The target is a plasmid replication, integration and excision activator from Actinomycetes, possibly just one domain of it. The site combines a few strand residues with several loops, and the binder was a 116-residue nanobody. All effects on binding described here come from computation, not experiment.

Target sequence: MAIPHNFRVTFDEAFPHGCYMVGEVEQIKDFEASTASKPVFARDKATGEFVWQVTVVDCDPDARDKTVKIKVSSPVRPVPPAPLAGLPFIPVEFDGMTVTPWLNGQRIAYSVRAREMRAPRAAGKPSTASAGSAAGKDAA

Starting nanobody: QVQLVESGGGLVQPGGRLRLSCAASGFSISIAQMQWYRQSPGTERELVAAILGDSDVTDYGDSVKGRFTISRDNAKTTVYLEMNSLKPEDTATYYCSAFYRYELYWGRGTQVTVSS

The predicted pose of the binder on its target:
Amino acid sequence: MAIPHNFRVTFDEAFPHGCYMVGEVEQIKDFEASTASKPVFARDKATGEFVWQVTVVDCDPDARDKTVKIKVSSPVRPVPPAPLAGLPFIPVEFDGMTVTPWLNGQRIAYSVRAREMRAPRAAGKPSTASAGSAAGKDAA
Amino acid sequence: QVQLVESGGGLVQPGGRLRLSCAASGFSISIAQMQWYRQSPGTERELVAAILGDSDVTDYGDSVKGRFTISRDNAKTTVYLEMNSLKPEDTATYYCSAFYRYELYWGRGTQVTVSS
Repeated sequence: MAIPHNFRVTFDEAFPHGCYMVGEVEQIKDFEASTASKPVFARDKATGEFVWQVTVVDCDPDARDKTVKIKVSSPVRPVPPAPLAGLPFIPVEFDGMTVTPWLNGQRIAYSVRAREMRAPRAAGKPSTASAGSAAGKDAA
Repeated sequence: QVQLVESGGGLVQPGGRLRLSCAASGFSISIAQMQWYRQSPGTERELVAAILGDSDVTDYGDSVKGRFTISRDNAKTTVYLEMNSLKPEDTATYYCSAFYRYELYWGRGTQVTVSS
């Protein structure tokens, strides 16, 4: 039996406190094929799709690395969920997550990939997200 | 349960300074997105500043960048807005807000008036 090079993880296992997208979705270059004047963009070897990078912040107080870069394979730029009330840091979740361990000096590091970025599946109904009536009743 | 109470508003002359405080209770601000919004009569509420979790990642509205600073004290469960070089167009009701467990909470607001 061969141990696979990557392992499936669920979003909830990887980010038990959720995460927030910061900055913009970036398209990954193929650095060996690119020159300064002639960018060549990386493709997923299995699907041929472009590879995109999403930077997220893990707000878990116990997180060793607060910032995580997640690679998403897609034929088009992944579109973040619409910001709630114009919030600059967008809560996101990912489907089809895998991690690939690699040796960074003496430490195990992980490359994180996903098949899709999406809006959070709130613990209840989406319309209950404005249950701020307890704190903000008269803000209307 | 979740409560947000703003304080520190008032009347100040142009070029002046104010510090707003938002006392939060019923949750940990270290795992939330905390922000300040403002609204003048006849306008839509606009984002002033935001701070994300325990990371010190911040963002500012263009009209206040360089003049306002958001910060937090997790031990006191308090978020601050330091306002410098105040202008008459900064006159508004300022609201503390929290995004926590996929819900958006609002304080009652505190008035800031900048006039001679």

Numbering is sequential along each chain and follows no antibody scheme. At the start, the nanobody's framework and binding loops (CDR1 to CDR3) gathered around the target's nonpolar Leu87, Pro88 and Phe89. Every replacement was made in the nanobody, and each mutant was compared with the baseline, the best design so far.

The first mutant combined aspartate 59 to leucine with phenylalanine 99 to isoleucine, and predicted affinity fell. Asp59 in CDR2 had rested against the target's Pro88 and Phe89, and Phe99 in CDR3 against its Tyr20, Leu84, Leu87 and Pro91. The mutant could not be placed reliably, so neither replacement could be singled out.

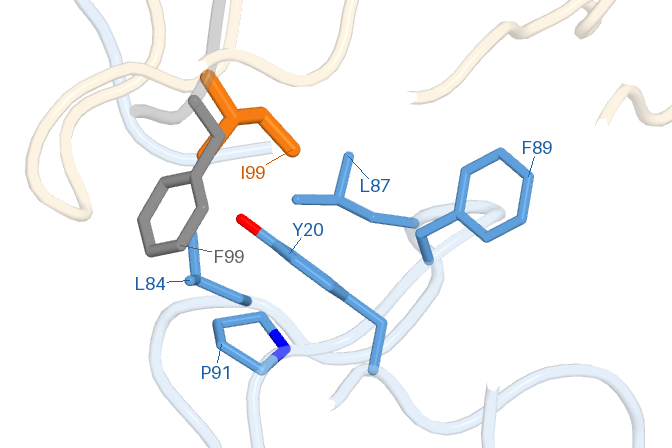
Phenylalanine 99 to isoleucine near the target's Tyr20, Leu87 and Pro91, with the old side chain gray, the new one orange and target residues blue. Throughout, dashed lines are the polar contacts of just the one model drawn; the text follows the consensus of the predictions, so the two can differ.

Aspartate 54 to threonine, in CDR2, left predicted affinity about the same. The aspartate had only grazed the target's Lys66. In a shifted pose, threonine hydrogen-bonded to the backbone of the target's Asp58 and touched Cys59, but these contacts brought no net gain, and the baseline stayed.

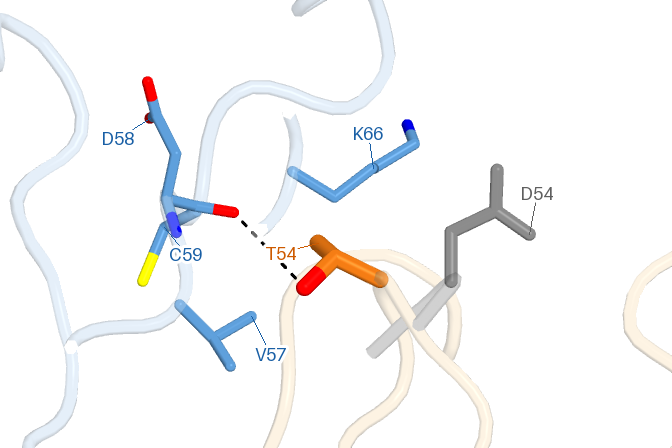
Aspartate 54 to threonine beside the target's Asp58, Cys59 and Lys66.

With leucine 52 to valine, also in CDR2, predicted affinity rose. The shorter side chain kept the target's Tyr20, Val57 and Phe89 but gave up Cys59. Elsewhere, the binder's Tyr102 reached the target's Ala123, while its Ile31 left Pro61. A compact hydrophobic residue may fit this patch more comfortably. This mutant became the baseline.

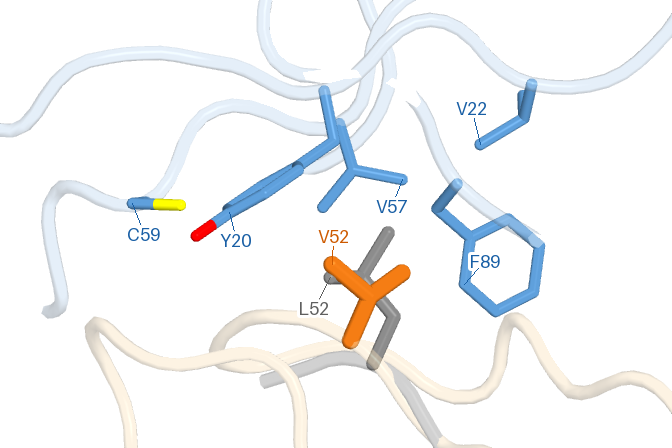
Leucine 52 to valine among the target's Tyr20, Val57, Cys59 and Phe89.

Phenylalanine 99 to leucine increased predicted affinity. Leucine retained the packing against the target's Leu84, Leu87 and Pro91, and met Tyr20 through a backbone hydrogen bond where the ring had packed before. This greasy patch seemed to suit a smaller, flexible side chain, and Leu99 was carried forward.

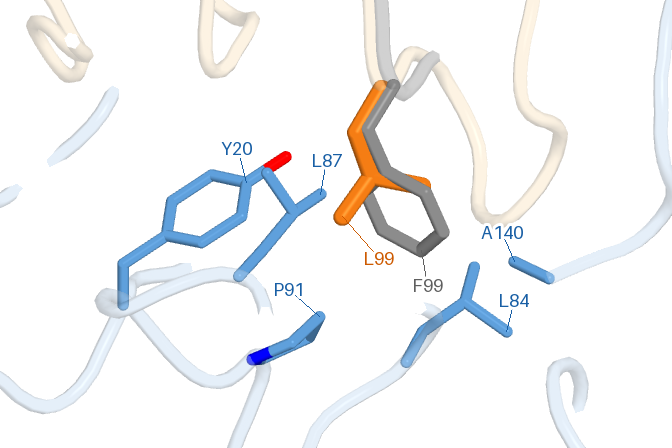
Phenylalanine 99 to leucine with the target's Tyr20, Leu84, Leu87 and Pro91.

Aspartate 54 to threonine was then paired with serine 55 to tyrosine, and predicted affinity rose. In this baseline, Asp54 had formed a salt bridge with the target's Lys66, and Ser55 had touched the target's Val57. Thr54 instead hydrogen-bonded to the target backbone from Asp58 to Asp60 and packed against Pro61. Tyr55 lay along the target loop from Ala63 to Lys66, bonding to the backbone of Ala63. The binder's Tyr102 also gained a hydrogen bond to Glu93, while Leu99 lost its bond to Tyr20. Threonine alone had been neutral in an earlier baseline, hinting at a role for tyrosine, but the two could have cooperated. Both entered the baseline.

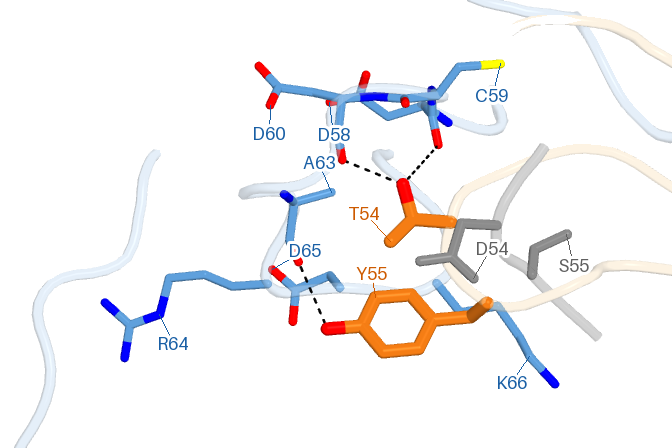
Aspartate 54 to threonine and serine 55 to tyrosine along the target's Asp58 to Asp60 and Ala63 to Lys66.

Predicted affinity fell sharply when leucine 99 to glycine accompanied glutamate 103 to glycine. Gly99 made a backbone hydrogen bond to the target's Tyr20 but had no side chain to cover Leu87 and Pro91. Position 103 barely met the target either way, and the binder's Tyr102 lost Pro91 and Glu93. Lost packing and a floppier CDR3 could both have contributed.

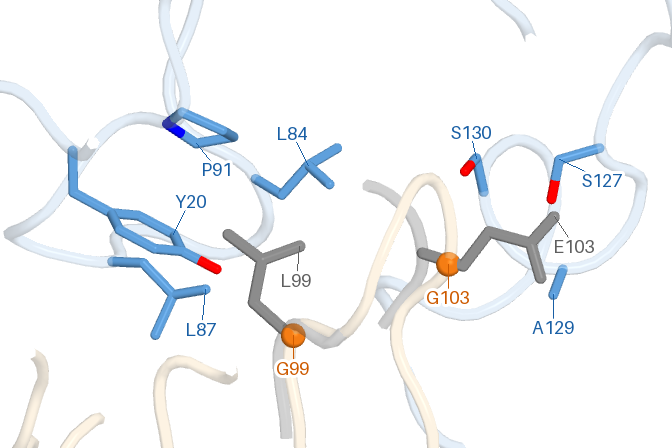
Leucine 99 to glycine and glutamate 103 to glycine, with the target's Tyr20, Leu87, Pro91 and Ser127.

Serine 30 to proline, in CDR1, made little difference to predicted affinity. Both residues merely brushed the target's Cys59. The binder's Thr54 lost backbone bonds while Tyr55 and Leu99 gained some, apparently an even trade, and serine stayed.

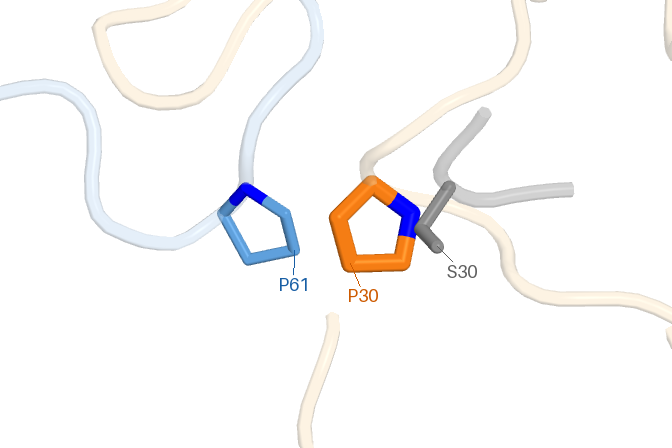
Serine 30 to proline near the target's Pro61.

Predicted affinity also held steady with tyrosine 102 to asparagine, which was not kept. The CDR3 tyrosine had packed against the target's Pro91, Pro120 and Ala122 and hydrogen-bonded to Glu93. Asparagine touched only Pro120 and Ala140, suggesting that the ring and its bond mattered less than they appeared to.

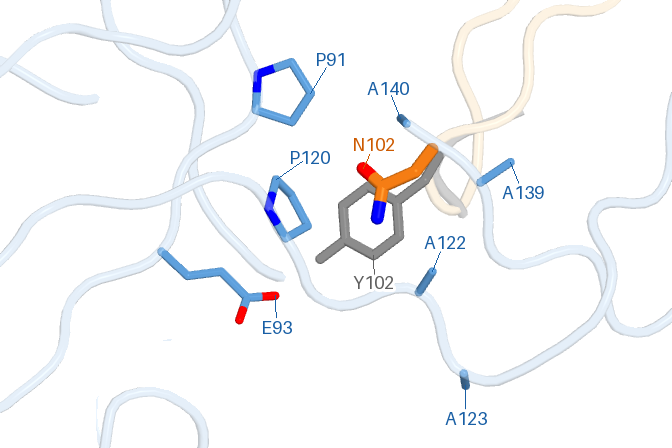
Tyrosine 102 to asparagine with the target's Pro91, Glu93, Pro120 and Ala140.

Leucine 104 to lysine decreased predicted affinity. This CDR3 leucine had packed against the target's Leu84, whereas lysine only skimmed Ala85, Leu87 and Gly136. The binder's framework Tyr37 also lost its contact with Leu87. A charged side chain was probably a poor partner for this nonpolar surface.

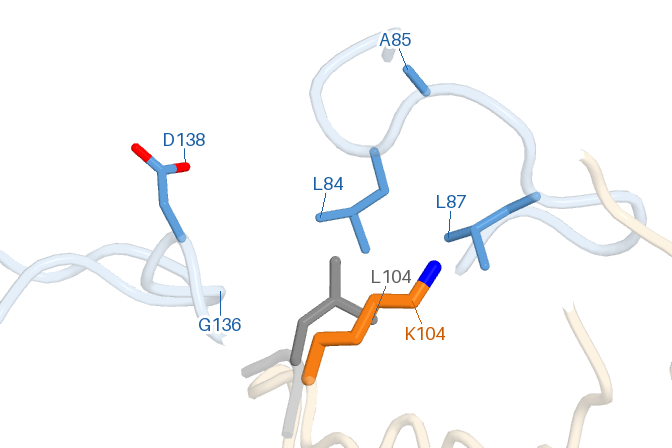
Leucine 104 to lysine near the target's Leu84, Ala85, Leu87 and Gly136.

Threonine 58 to valine, in CDR2, left predicted affinity essentially unchanged. These similarly shaped residues both barely reached the target's Phe89, so exchanging a hydroxyl for a methyl had little to act on. A new contact between the binder's Trp106 and the target's Gly136 brought no evident benefit, and threonine remained.

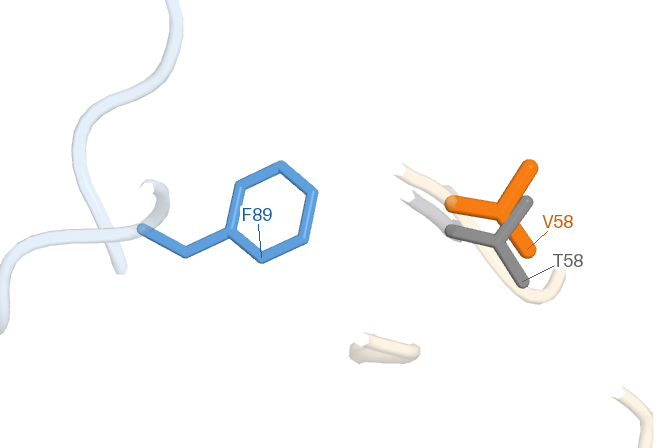
Threonine 58 to valine beside the target's Phe89.

Alanine 50 to serine together with isoleucine 51 to proline sent predicted affinity steeply down. In CDR2, Ala50 had sat against the target's Pro88 and Phe89, while Ile51 hardly touched Phe89. No dependable pose emerged. Serine may have brought unwelcome polarity, or proline, which lacks a backbone amide hydrogen, may have distorted the nanobody.

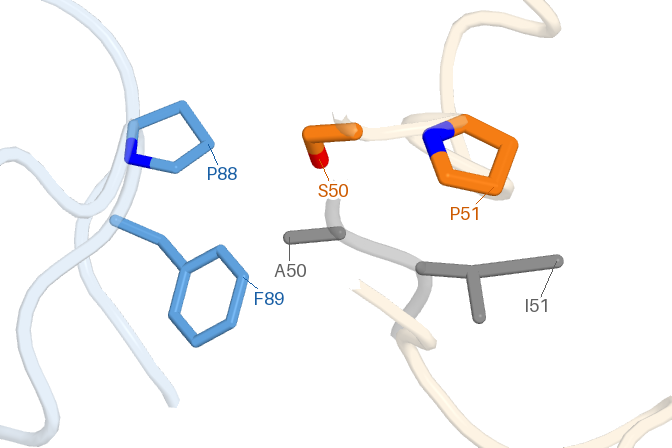
Alanine 50 to serine and isoleucine 51 to proline near the target's Pro88 and Phe89.

Leucine 99 to lysine caused a large decrease in predicted affinity. Leucine had covered the target's Leu87 and Pro91, and the mutant had no trustworthy pose to inspect. The likely difficulty was burying a charge among nonpolar side chains, where it would lose water without gaining a partner.

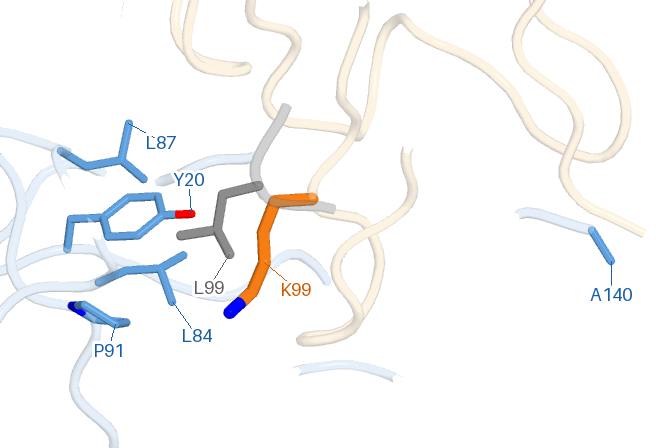
Leucine 99 to lysine with the target's Tyr20, Leu84, Leu87 and Pro91.

With tyrosine 55 to asparagine, predicted affinity fell. Asparagine touched the target's Lys66 and hydrogen-bonded to Thr67, but no longer lay along Ala63 to Asp65. The pose shifted, the binder's Thr54 lost backbone bonds, and its Val52 left the target's Val57. The broad ring had probably helped to seat CDR2 as a whole.

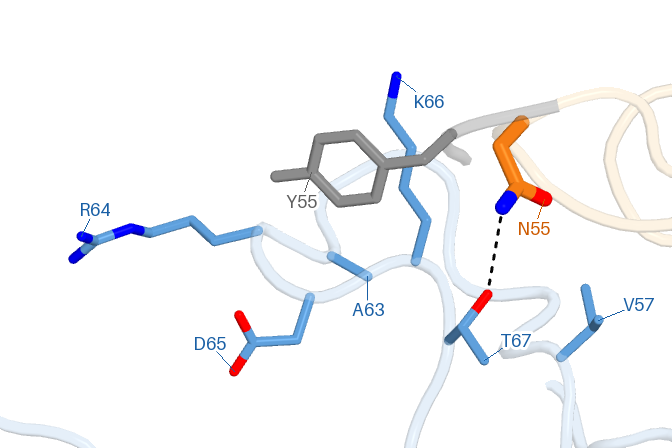
Tyrosine 55 to asparagine beside the target's Ala63 to Thr67.

Serine 30 to tyrosine had no clear effect on predicted affinity and was not adopted. Despite its size, tyrosine only grazed the target's Cys59, as serine and proline had. Position 30 seemed too peripheral for side-chain chemistry to matter much.

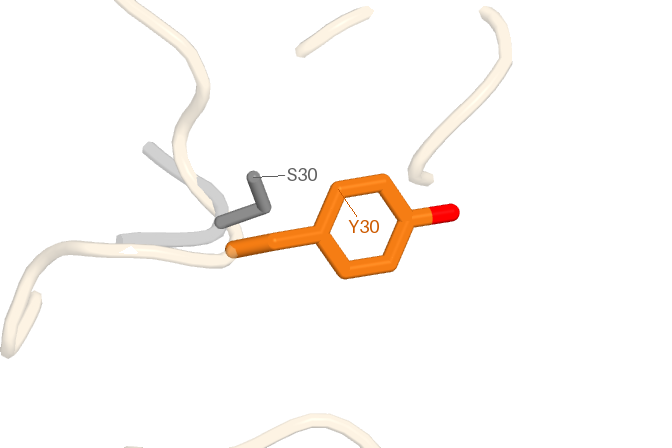
Serine 30 to tyrosine, with no target residue close enough to be drawn.

Predicted affinity decreased with leucine 99 to isoleucine. Isoleucine still packed against the target's Leu87 and Pro91 and even added Leu84, so the contacts did not explain the loss. It branches nearer the backbone than leucine or phenylalanine does, which may have made for an awkward fit.

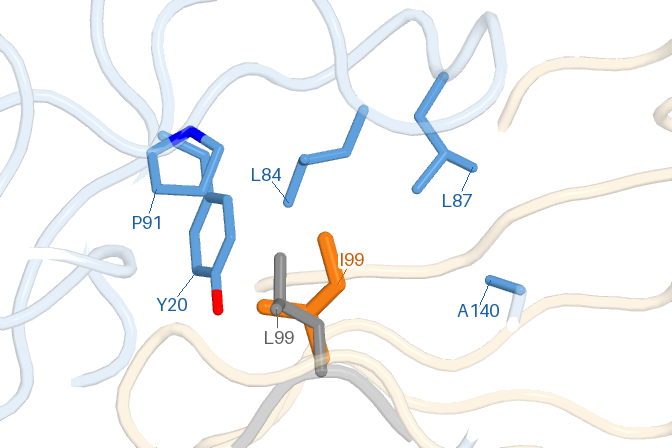
Leucine 99 to isoleucine with the target's Leu84, Leu87 and Pro91.

Combining tyrosine 55 to serine with tyrosine 102 to arginine made predicted affinity fall substantially. Ser55 retained only the target's Lys66, and the neighboring CDR2 contacts thinned. Arg102 kept the target's Pro120 and Ala122 and bonded to the backbone of Arg121, but lost Pro91 and Glu93. The earlier asparagine mutants made position 55 the likelier cause, although arginine was never tested alone.

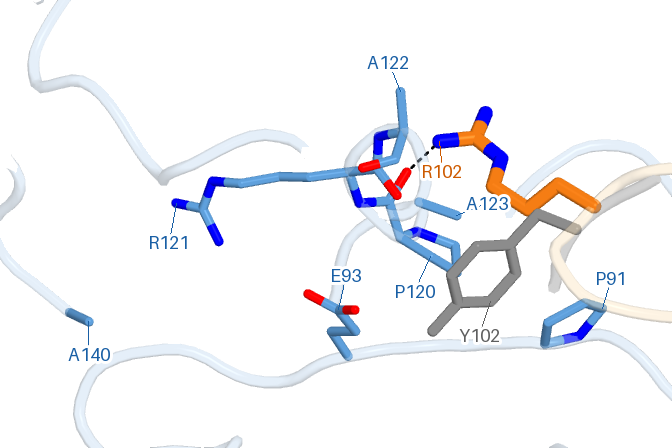
Tyrosine 102 to arginine with the target's Glu93, Pro120, Arg121 and Ala122.

Tyrosine 55 to histidine kept predicted affinity about level. Histidine packed along the target's Arg64, Asp65 and Lys66 and hydrogen-bonded to the backbone of Ala63 and Arg64. Its polar ring apparently did much the same job, supporting the idea that this loop suits a flat side chain able to hydrogen-bond. Tyrosine stayed in the baseline.

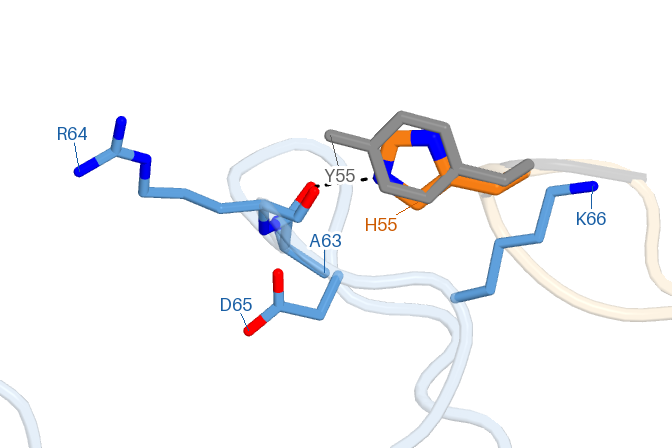
Tyrosine 55 to histidine against the target's Ala63, Arg64, Asp65 and Lys66.

Valine 57 to threonine, in the binder's CDR2, scarcely moved predicted affinity and was not kept. Threonine touched the target's Val57, Lys66 and Phe89 just as valine had, although the binder's Val52 lost the target's Val57. Their shared shape probably mattered more than the added hydroxyl.

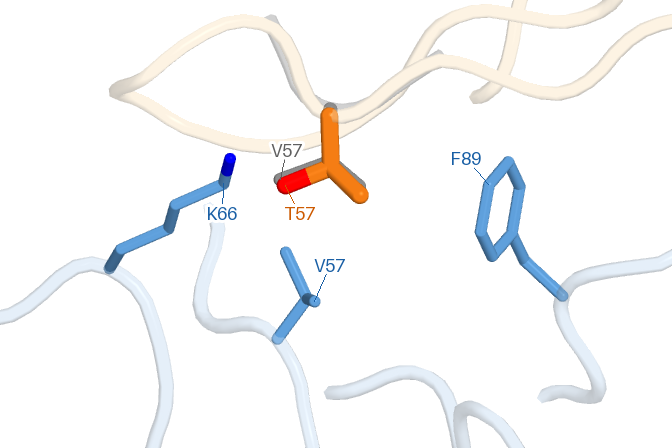
The binder's valine 57 to threonine beside the target's Val57, Lys66 and Phe89.

The best design overall carried leucine 52 to valine, aspartate 54 to threonine, serine 55 to tyrosine and phenylalanine 99 to leucine. Its predicted affinity was far above that of the starting nanobody, and its interface was modelled with confidence.

Final nanobody: QVQLVESGGGLVQPGGRLRLSCAASGFSISIAQMQWYRQSPGTERELVAAIVGTYDVTDYGDSVKGRFTISRDNAKTTVYLEMNSLKPEDTATYYCSALYRYELYWGRGTQVTVSS

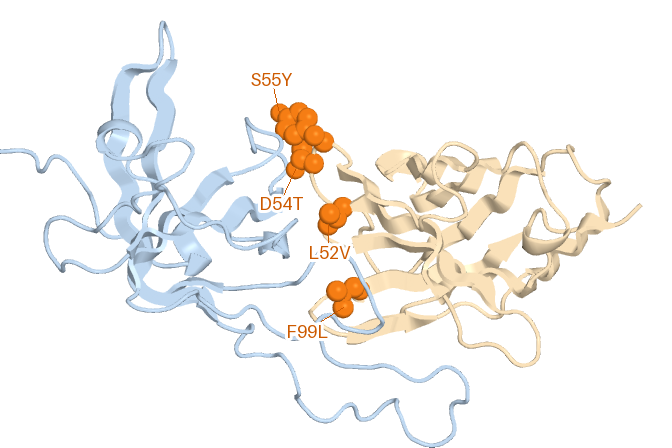
The whole final complex, with the target pale blue, the binder pale orange and the side chains that differ from the start as orange spheres.

For this target, the predictions favor a close nonpolar fit around its Leu84, Leu87, Pro88, Phe89 and Pro91. On the binder, that means leucine at 99, where shape matters as well as hydrophobicity, leucine at 104, and compact valine at 52 against the target's Tyr20, Val57 and Phe89. The binder's Gln33, Gln35, Tyr37, Leu47, Ala50 and Asp59 also line this patch, though none was varied alone. Along the target's Asp58 to Lys66, the predictions favor a hydrogen-bonding ring, tyrosine or histidine, at binder position 55, with Thr54 bonding to the target backbone beside it. Binder positions 30, 57, 58 and 102 tolerated the single replacements tried. The predictions argue against lysine at 99 or 104, isoleucine at 99 and small polar residues at 55, and against pairing glycines at 99 and 103 or serine at 50 with proline at 51.